# Trying substitutions in a minibinder against a HicB-like antitoxin

The starting design is a 93-residue minibinder that lays its first strand alongside a strand of its target, a HicB-like antitoxin domain-containing protein from Exiguobacterium.

Target sequence: MQKFKYYAVITPDLEDGGFLVRFPDLENVYTEGETLLESVKHAEEVLESMLEVMIDYNDEFSPPSPVSEITIAEGESLVAVEVNVTPKGTTGDFRR

Starting design: QDRRIWYAIYERGDALYIIFRDPDAARALSGLRNVEMREDPDGTVIIRIPRGEDADEVLDFLIDHLEDRIAETGSPRHRRLFKQMIKDLRRLQ

Here is the predicted structure of the unmutated complex.
Amino acid sequence: MQKFKYYAVITPDLEDGGFLVRFPDLENVYTEGETLLESVKHAEEVLESMLEVMIDYNDEFSPPSPVSEITIAEGESLVAVEVNVTPKGTTGDFRR
Amino acid sequence: QDRRIWYAIYERGDALYIIFRDPDAARALSGLRNVEMREDPDGTVIIRIPRGEDADEVLDFLIDHLEDRIAETGSPRHRRLFKQMIKDLRRLQ
């Protein structure tokens, strides 16, 4: 089991309500939620799932940026997301 | 039923990884041939494209699927997420 912590930025969708989620240190990782609390839950699940894949392939991760280096816009929320990831030991089970 | 949708696209070392969760993803993508793909029990699809392989056919297939999802979904947030994913995929071509 390995513990990871990254910051997520949660942005209100001013047109349709709900929220969009991004990770400053994890490029091209996105999800959404209907409420702020749901968005935090979805951020945890996405982070866990992505890191499980990366660990299965022995990939290295960028360390999280210090909170002082993360800039958010007015109305956005910055949340710390912590997950525990256990390597599955099934690396290389891709099939065609 | 409203299900979580998320994606991640990252390039690392020897491969491009595309990770995608959408309720219909596994069935819709079952037509891909000659691609390293895994489906987790929760419905997440992981696609791995080794460095040096031509990804364009896989990317085109994914984009076509996402365009269908954009036309089908009644959720503005899901539509925006799918559009963003298409932008990210096209940058890889």
């Amino acid at each position: 089991m390995q513990k990871f912590k990254y910051y997520a930025v949660i942005t209100p969708d001013l047109e349709d309500g709900g929220f969009l989620v991004r990770f400053p240190d994890l490029e091209n990782v996105y999800t959404e939620g209907e409420t702020l609390l749901e968005s935090v839950k979805h951020a945890e699940e996405v982070l866990e799932s992505m890191l499980e894949v990366m660990i299965d392939y022995n990939d290295e991760f960028s360390p999280p940026s210090p909170v002082s280096e993360i800039t958010i816009a007015e109305g956005e929320s910055l949340v710390a997301v912590e997950v525990n990831v256990t390597p599955k030991g099934t690396t290389g089970d891709f099939r065609r | 039923q409203d299900r979580r949708i998320w994606y991640a696209i990252y390039e690392r070392g020897d491969a491009l990884y595309i990770i995608f969760r959408d309720p219909d993803a596994a069935r819709a993508l079952s037509g891909l041939r000659n691609v390293e793909m895994r489906e987790d029990p929760d419905g997440t699809v992981i696609i791995r494209i080794p460095r040096g392989e031509d990804a364009d056919e896989v990317l085109d297939f994914l984009i076509d699927h996402l365009e269908d999802r954009i036309a089908e979904t009644g959720s503005p947030r899901h539509r925006r997420l799918f559009k963003q994913m298409i932008k990210d995929l096209r940058r890889l071509q």

Binder Y7 and I9 pair through the backbone with target Y30 and N28. The binder's sheet covers a target helix carrying V46, M50, V53 and Y57, while its third helix brings R77 and R80 to the acidic target residues D13, E15, D16 and E32.

All structures and binding outcomes here are computed, and none has been measured. Each trial makes substitutions in the binder and is compared with the running best, initially the starting design.

## Trial 1: R38E

R38E leaves predicted binding about the same and is not kept. On the binder's third strand, R38 forms a salt bridge with target D56 and leans against target F94. Glutamate keeps only the F94 contact, and the pose shifts. The bridge seems dispensable, though a new hydrogen bond from binder Y10 to target D59 may compensate.

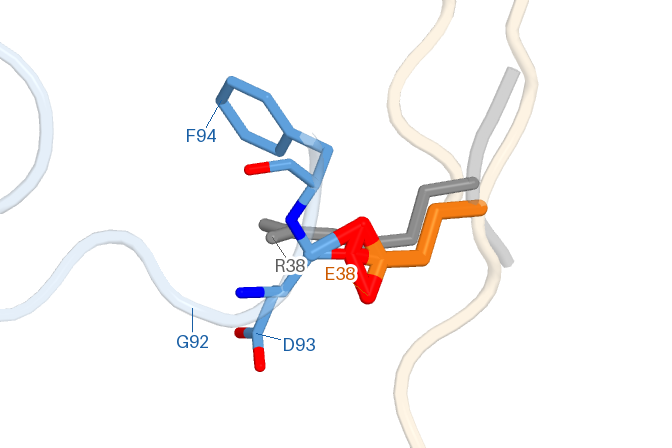
R38E near target G92, D93 and F94, with the old binder laid onto the new pose, the old side chain in gray, the new one in orange and target residues in blue. Throughout, dashed lines are the polar contacts of just the one model drawn; the discussion ignores those that don't recur across predictions.

## Trial 2: Y17F+R77H

Y17F+R77H ranks level with the running best and is set aside. On the second strand, phenylalanine touches target Y57 just as tyrosine does. In the third helix, histidine gives up R77's salt bridge to target E32 and hydrogen bond to the target G17 backbone, but fits against target G18, E32 and E34.

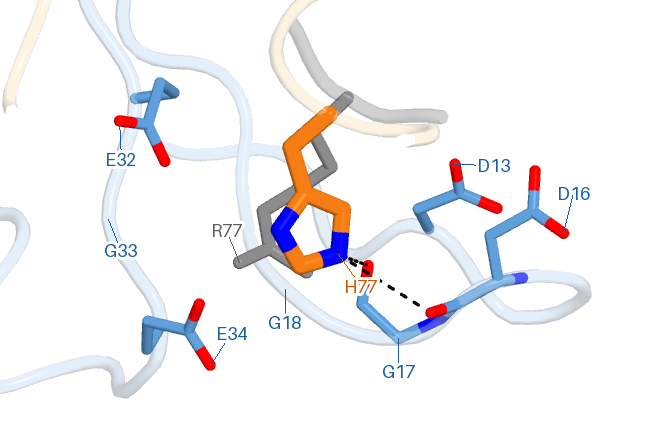
R77H with target D13, G17, G18, E32 and E34.

## Trial 3: D2N+R4H

D2N+R4H comes out ahead in the prediction and becomes the running best. Both positions lie in the binder's opening loop, where residue 2 makes no lasting target contact in either form. Residue 4 stays against target H42 and E45, trading a salt bridge with E45 for a hydrogen bond. Next door, the backbone of binder I5 gains a hydrogen bond to target E32. Histidine may let the strand settle better, but neither substitution is tested alone.

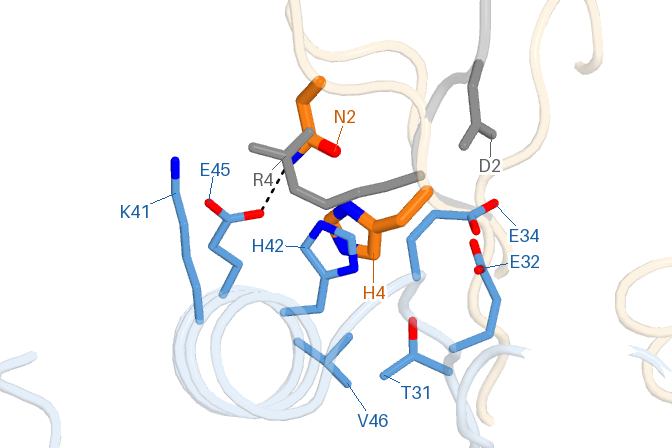
R4H and D2N with target T31, E32, H42 and E45.

## Trial 4: I5V+E36L

I5V+E36L makes little difference to the prediction and is dropped. In the first strand, valine keeps the backbone hydrogen bond to target T31 but loses the one to target E32. In the third, E36 rests against target F94, whereas leucine only grazes the target's tail. Binder M37 gains contacts with that tail, perhaps offsetting the losses.

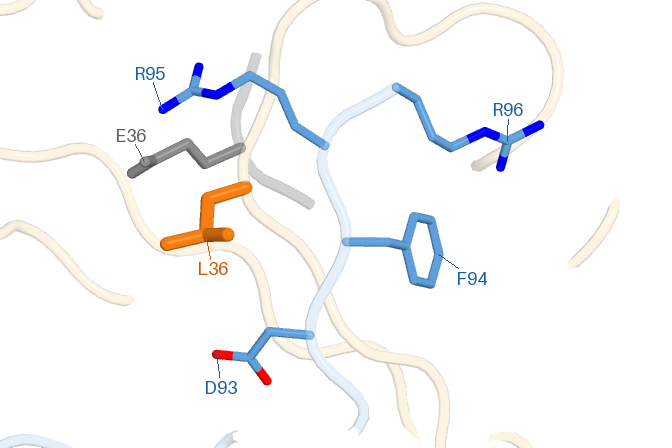
E36L with target D93, F94, R95 and R96.

## Trial 5: Y7V+R77A

Y7V+R77A is predicted to diminish binding, so the running best stands. Valine preserves the strand pairing with target Y30 but loses the tyrosine's side-chain contact with it. Alanine is too short to replace R77, which in the running best bridges to target E32 and E34 and hydrogen bonds to the target G17 backbone. Either loss could account for the decline.

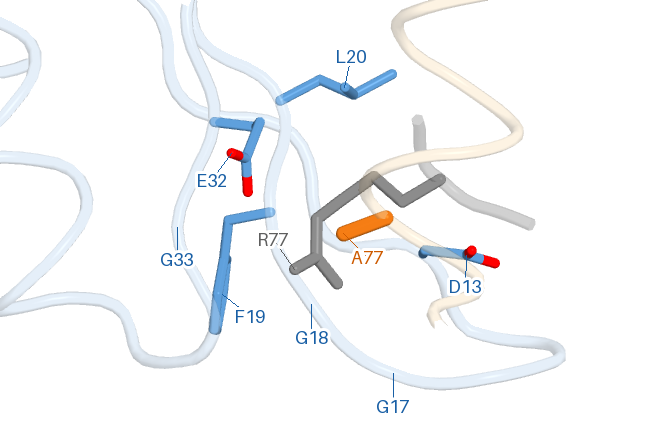
R77A with target D13, G17, G18, L20 and E32.

## Trial 6: E36P+I47E

E36P+I47E ranks lower and is discarded. Beforehand, binder E36 contacts target F94, and I47 on the fourth strand only brushes it. The variant cannot be placed reliably on the target, so its contacts are unknown. Proline lacks the backbone NH used in strand pairing, and glutamate puts a charge in a hydrophobic residue's place, so either might unsettle the binder's sheet.

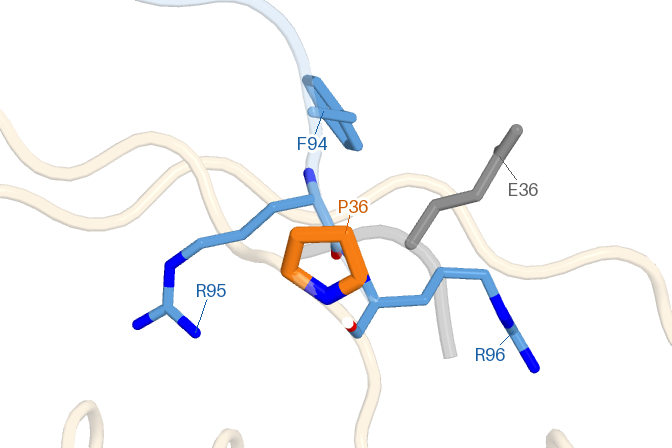
E36P near target F94, R95 and R96, with the variant laid onto the earlier design's pose.

## Trial 7: M37D+I46V

The prediction is essentially unchanged by M37D+I46V, which is not carried forward. Binder M37 pairs through its backbone with target R95, while aspartate only skims target R96. On the fourth strand, the shorter valine keeps I46's contact with target V53 but loses target F94. These links to the target's tail appear to matter little.

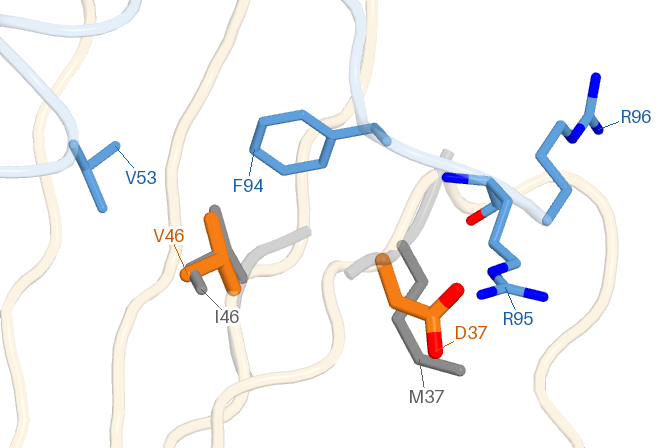
I46V and M37D with target V53, F94, R95 and R96.

## Trial 8: A8Y+R33K

A8Y+R33K comes out behind in the prediction and is not kept. Loop residue 33 has no consistent target contact as either arginine or lysine. A8, in the pairing strand, faces target V29 and M50, and tyrosine touches the same residues. However, binder I5 and R77 lose their hydrogen bonds to target E32 and G17, respectively. The bulky ring may be nudging the partners apart.

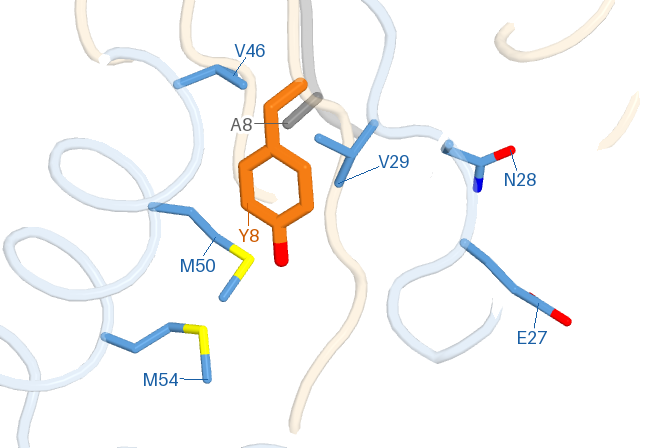
A8Y with target N28, V29, V46, M50 and M54.

## Trial 9: R48I

R48I has no clear effect on predicted binding, and the running best stays. From the fourth strand, R48 lies against target Y57 and F94, while isoleucine reaches only Y57. A positive charge seems unnecessary here.

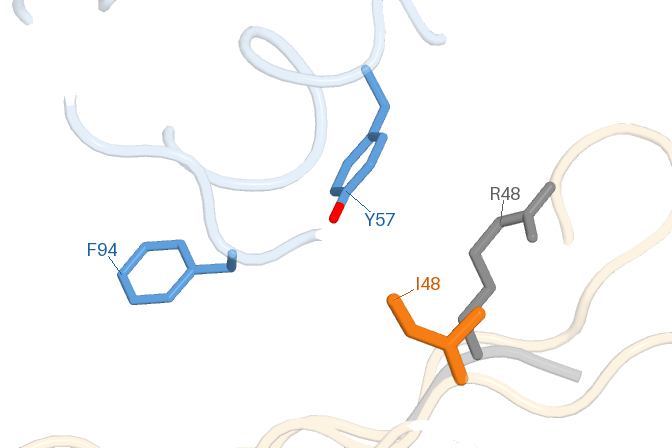
R48I with target Y57 and F94.

## Trial 10: R21Y+L81R

R21Y+L81R is expected to hurt binding and is dropped. R21, on the second strand, has only a glancing contact with target E45, but L81 in the third helix nestles against target L20, T31 and E32. The variant yields no trustworthy binding arrangement. Putting a charge into leucine's partly hydrophobic seat is a plausible cause, though R21Y may contribute.

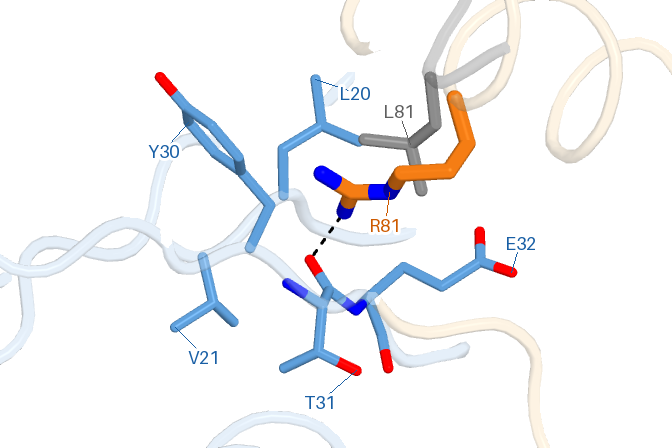
L81R with target L20, Y30, T31 and E32.

## Trial 11: H4D

H4D ranks below the running best and goes no further. Aspartate still touches target H42, but replaces histidine's hydrogen bond to target E45 with a negative charge beside that glutamate. Binder I5 also loses its bond to target E32. Repulsion is the likely explanation, since both arginine and histidine can interact favorably with E45.

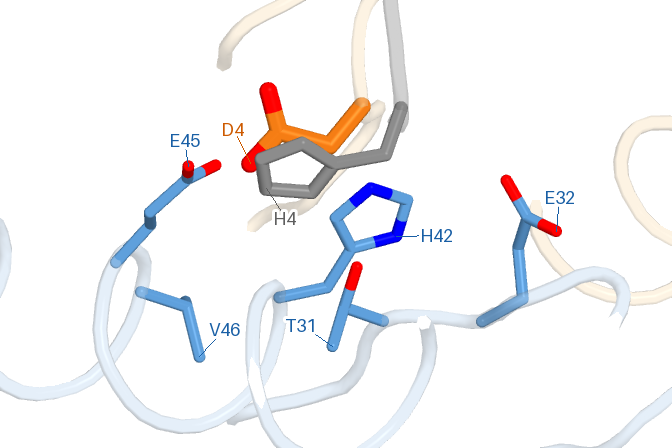
H4D with target E32, H42, E45 and V46.

## Trial 12: R48K

With R48K the prediction holds steady, and the substitution is not adopted. Lysine retains target F94 and lets go of target Y57, the reverse of isoleucine. Binder R12 meanwhile gains a hydrogen bond to that tyrosine's backbone. Neither aromatic contact at position 48 looks essential by itself.

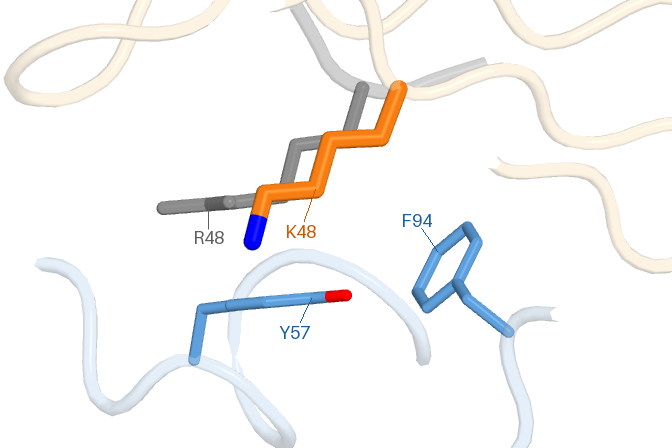
R48K with target Y57 and F94.

## Trial 13: A8V+R77M

A8V+R77M falls behind in the prediction and is set aside. Valine contacts target V29 and M50 as alanine does, but adds branched bulk. Methionine lies along target D13, G18, F19, L20 and E32 without arginine's salt bridges or hydrogen bond. Crowding at position 8 or lost polarity at 77 could be responsible. The earlier histidine variant suggests that 77 need not be arginine.

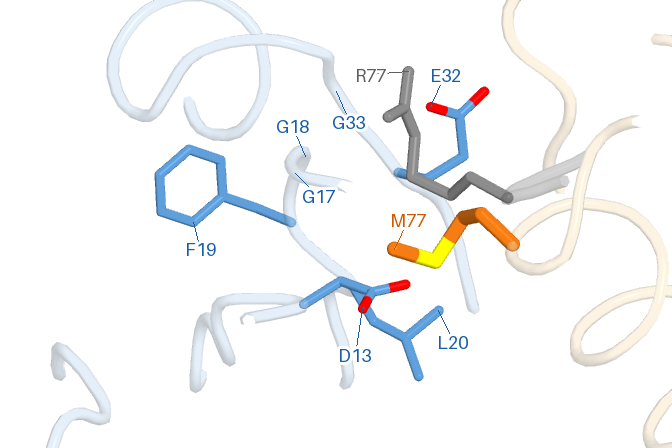
R77M with target D13, G18, F19, L20 and E32.

## Trial 14: W6S

W6S is predicted to boost binding by a large margin and becomes the running best. In the pairing strand, tryptophan presses against target T31, V46 and S49. Serine keeps the V46 contact and adds a hydrogen bond to T31. Farther away, binder R12 and Y17 gain interactions with target Y57, while binder I19 and I46 lose touch with target V53. Tryptophan is probably too large for this spot, and a small polar side chain may let the binder seat better.

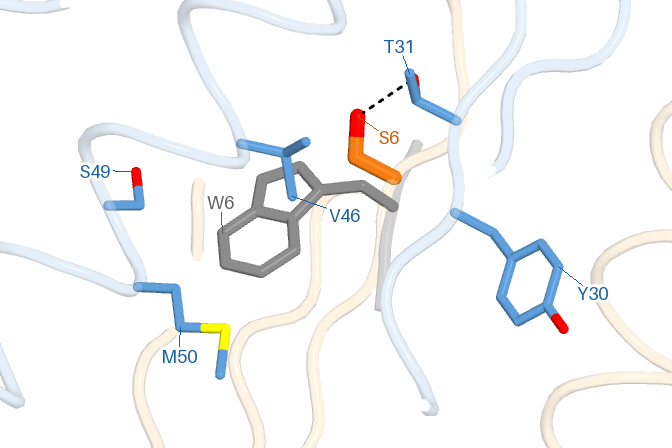
W6S with target Y30, T31, V46, S49 and M50.

## Trial 15: Y17A+H78Q

Y17A+H78Q ranks higher and is carried forward as the running best. Binder Y17 touches target V53, Y57 and F94 and hydrogen bonds to Y57, whereas alanine makes only faint contact. In the third helix, glutamine preserves H78's hydrogen bond to target E32. Elsewhere, binder Y10 now reaches target Y57, and binder I5 gains backbone pairing with target E32. Removing the ring may make room for this arrangement, but the two substitutions' contributions cannot be separated.

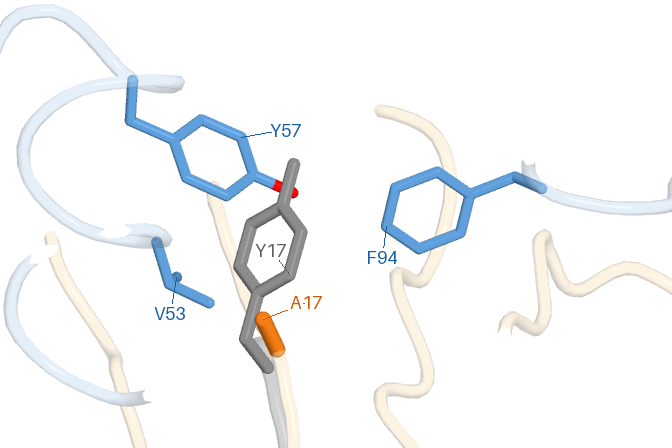
Y17A with target V53, Y57 and F94.

## Trial 16: A8R+I46V

A8R+I46V comes out far behind in the prediction and is discarded. Arginine keeps target V29, trades target M50 for M54 and hydrogen bonds to the target E27 backbone. Valine at 46 keeps target V53 and swaps target F94 for Y57. Despite new salt bridges elsewhere, binder I5 loses its bonds to target E32. Because I46V was tolerated in an earlier pair, the likelier cause is a long, charged side chain in alanine's small hydrophobic niche.

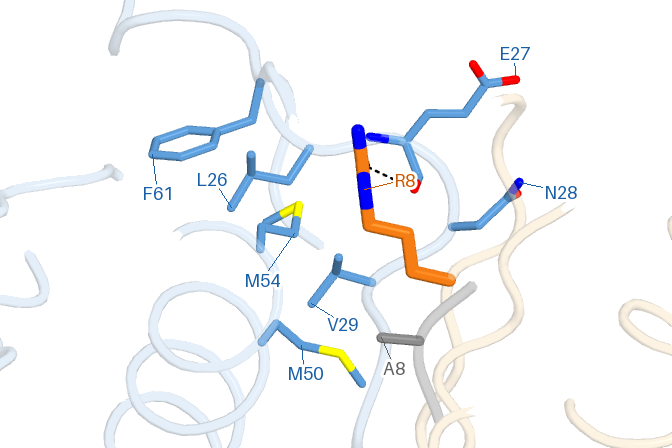
A8R with target E27, V29, M50 and M54.

## Trial 17: I5V+Q78E

I5V+Q78E is expected to hurt binding and is not kept. Valine still hydrogen bonds through its backbone to target T31 and E32, but loses the backbone-to-backbone pairing with E32. Glutamate at 78 loses glutamine's hydrogen bond to E32 and finds no stable partner. I5V appeared earlier in a neutral pair, so suspicion falls mainly on exchanging a hydrogen bond donor for an acid near target E32.

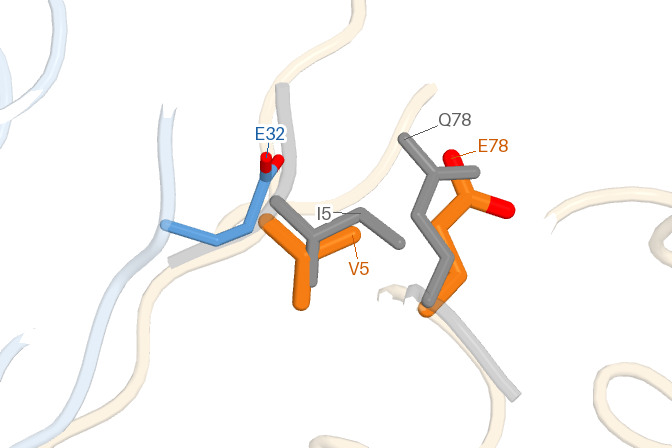
I5V and Q78E with target E32.

## The overall best

The best design carries D2N+R4H+W6S+Y17A+H78Q. It ranks far higher than the start, and its interface is predicted with confidence.

Final design: QNRHISYAIYERGDALAIIFRDPDAARALSGLRNVEMREDPDGTVIIRIPRGEDADEVLDFLIDHLEDRIAETGSPRQRRLFKQMIKDLRRLQ

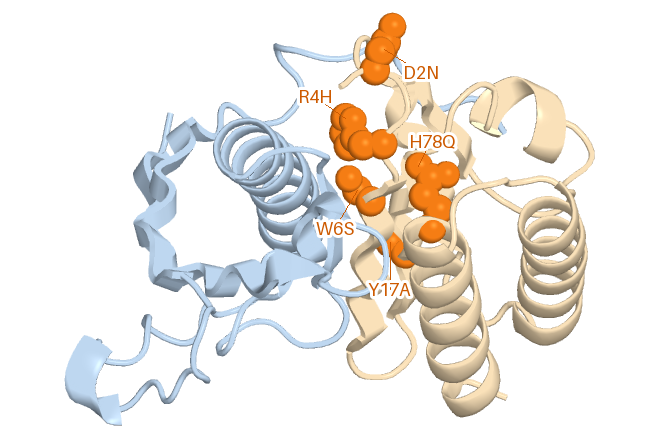
The final complex, with the target in pale blue, the binder in pale orange and side chains that differ from the start as orange spheres.

## What this target wants

The predictions favor a binder strand that pairs with target N28 through E32, using the backbone at binder positions 5, 7 and 9. Small side chains suit the positions between them: serine at 6 to hydrogen bond with target T31, and alanine at 8 against target V29 and M50. W6S is the clearest gain from a single substitution. Every larger residue at 8 ranks lower, although each is tried alongside another substitution.

Around that strand, the best model covers the target's helix with binder Y10, I19 and I46, and places binder Y7 against target Y30 and binder L81 against target Y30 through E32. Position 17 does not need a ring, while 38 and 48 tolerate the changes tried.

At the acidic edges, the predictions favor hydrogen bond donors and positive charge: histidine at 4 by target E45, glutamine at 78 by target E32, and the arginines retained at 77 and 80 by target E32 and the D13 to D16 stretch. They argue against an acid at 4 and bulk at 6 or 8. More tentatively, they discourage an acid at 78, a nonpolar residue at 77, a charge at 81 and sheet-disrupting changes at 36 or 47.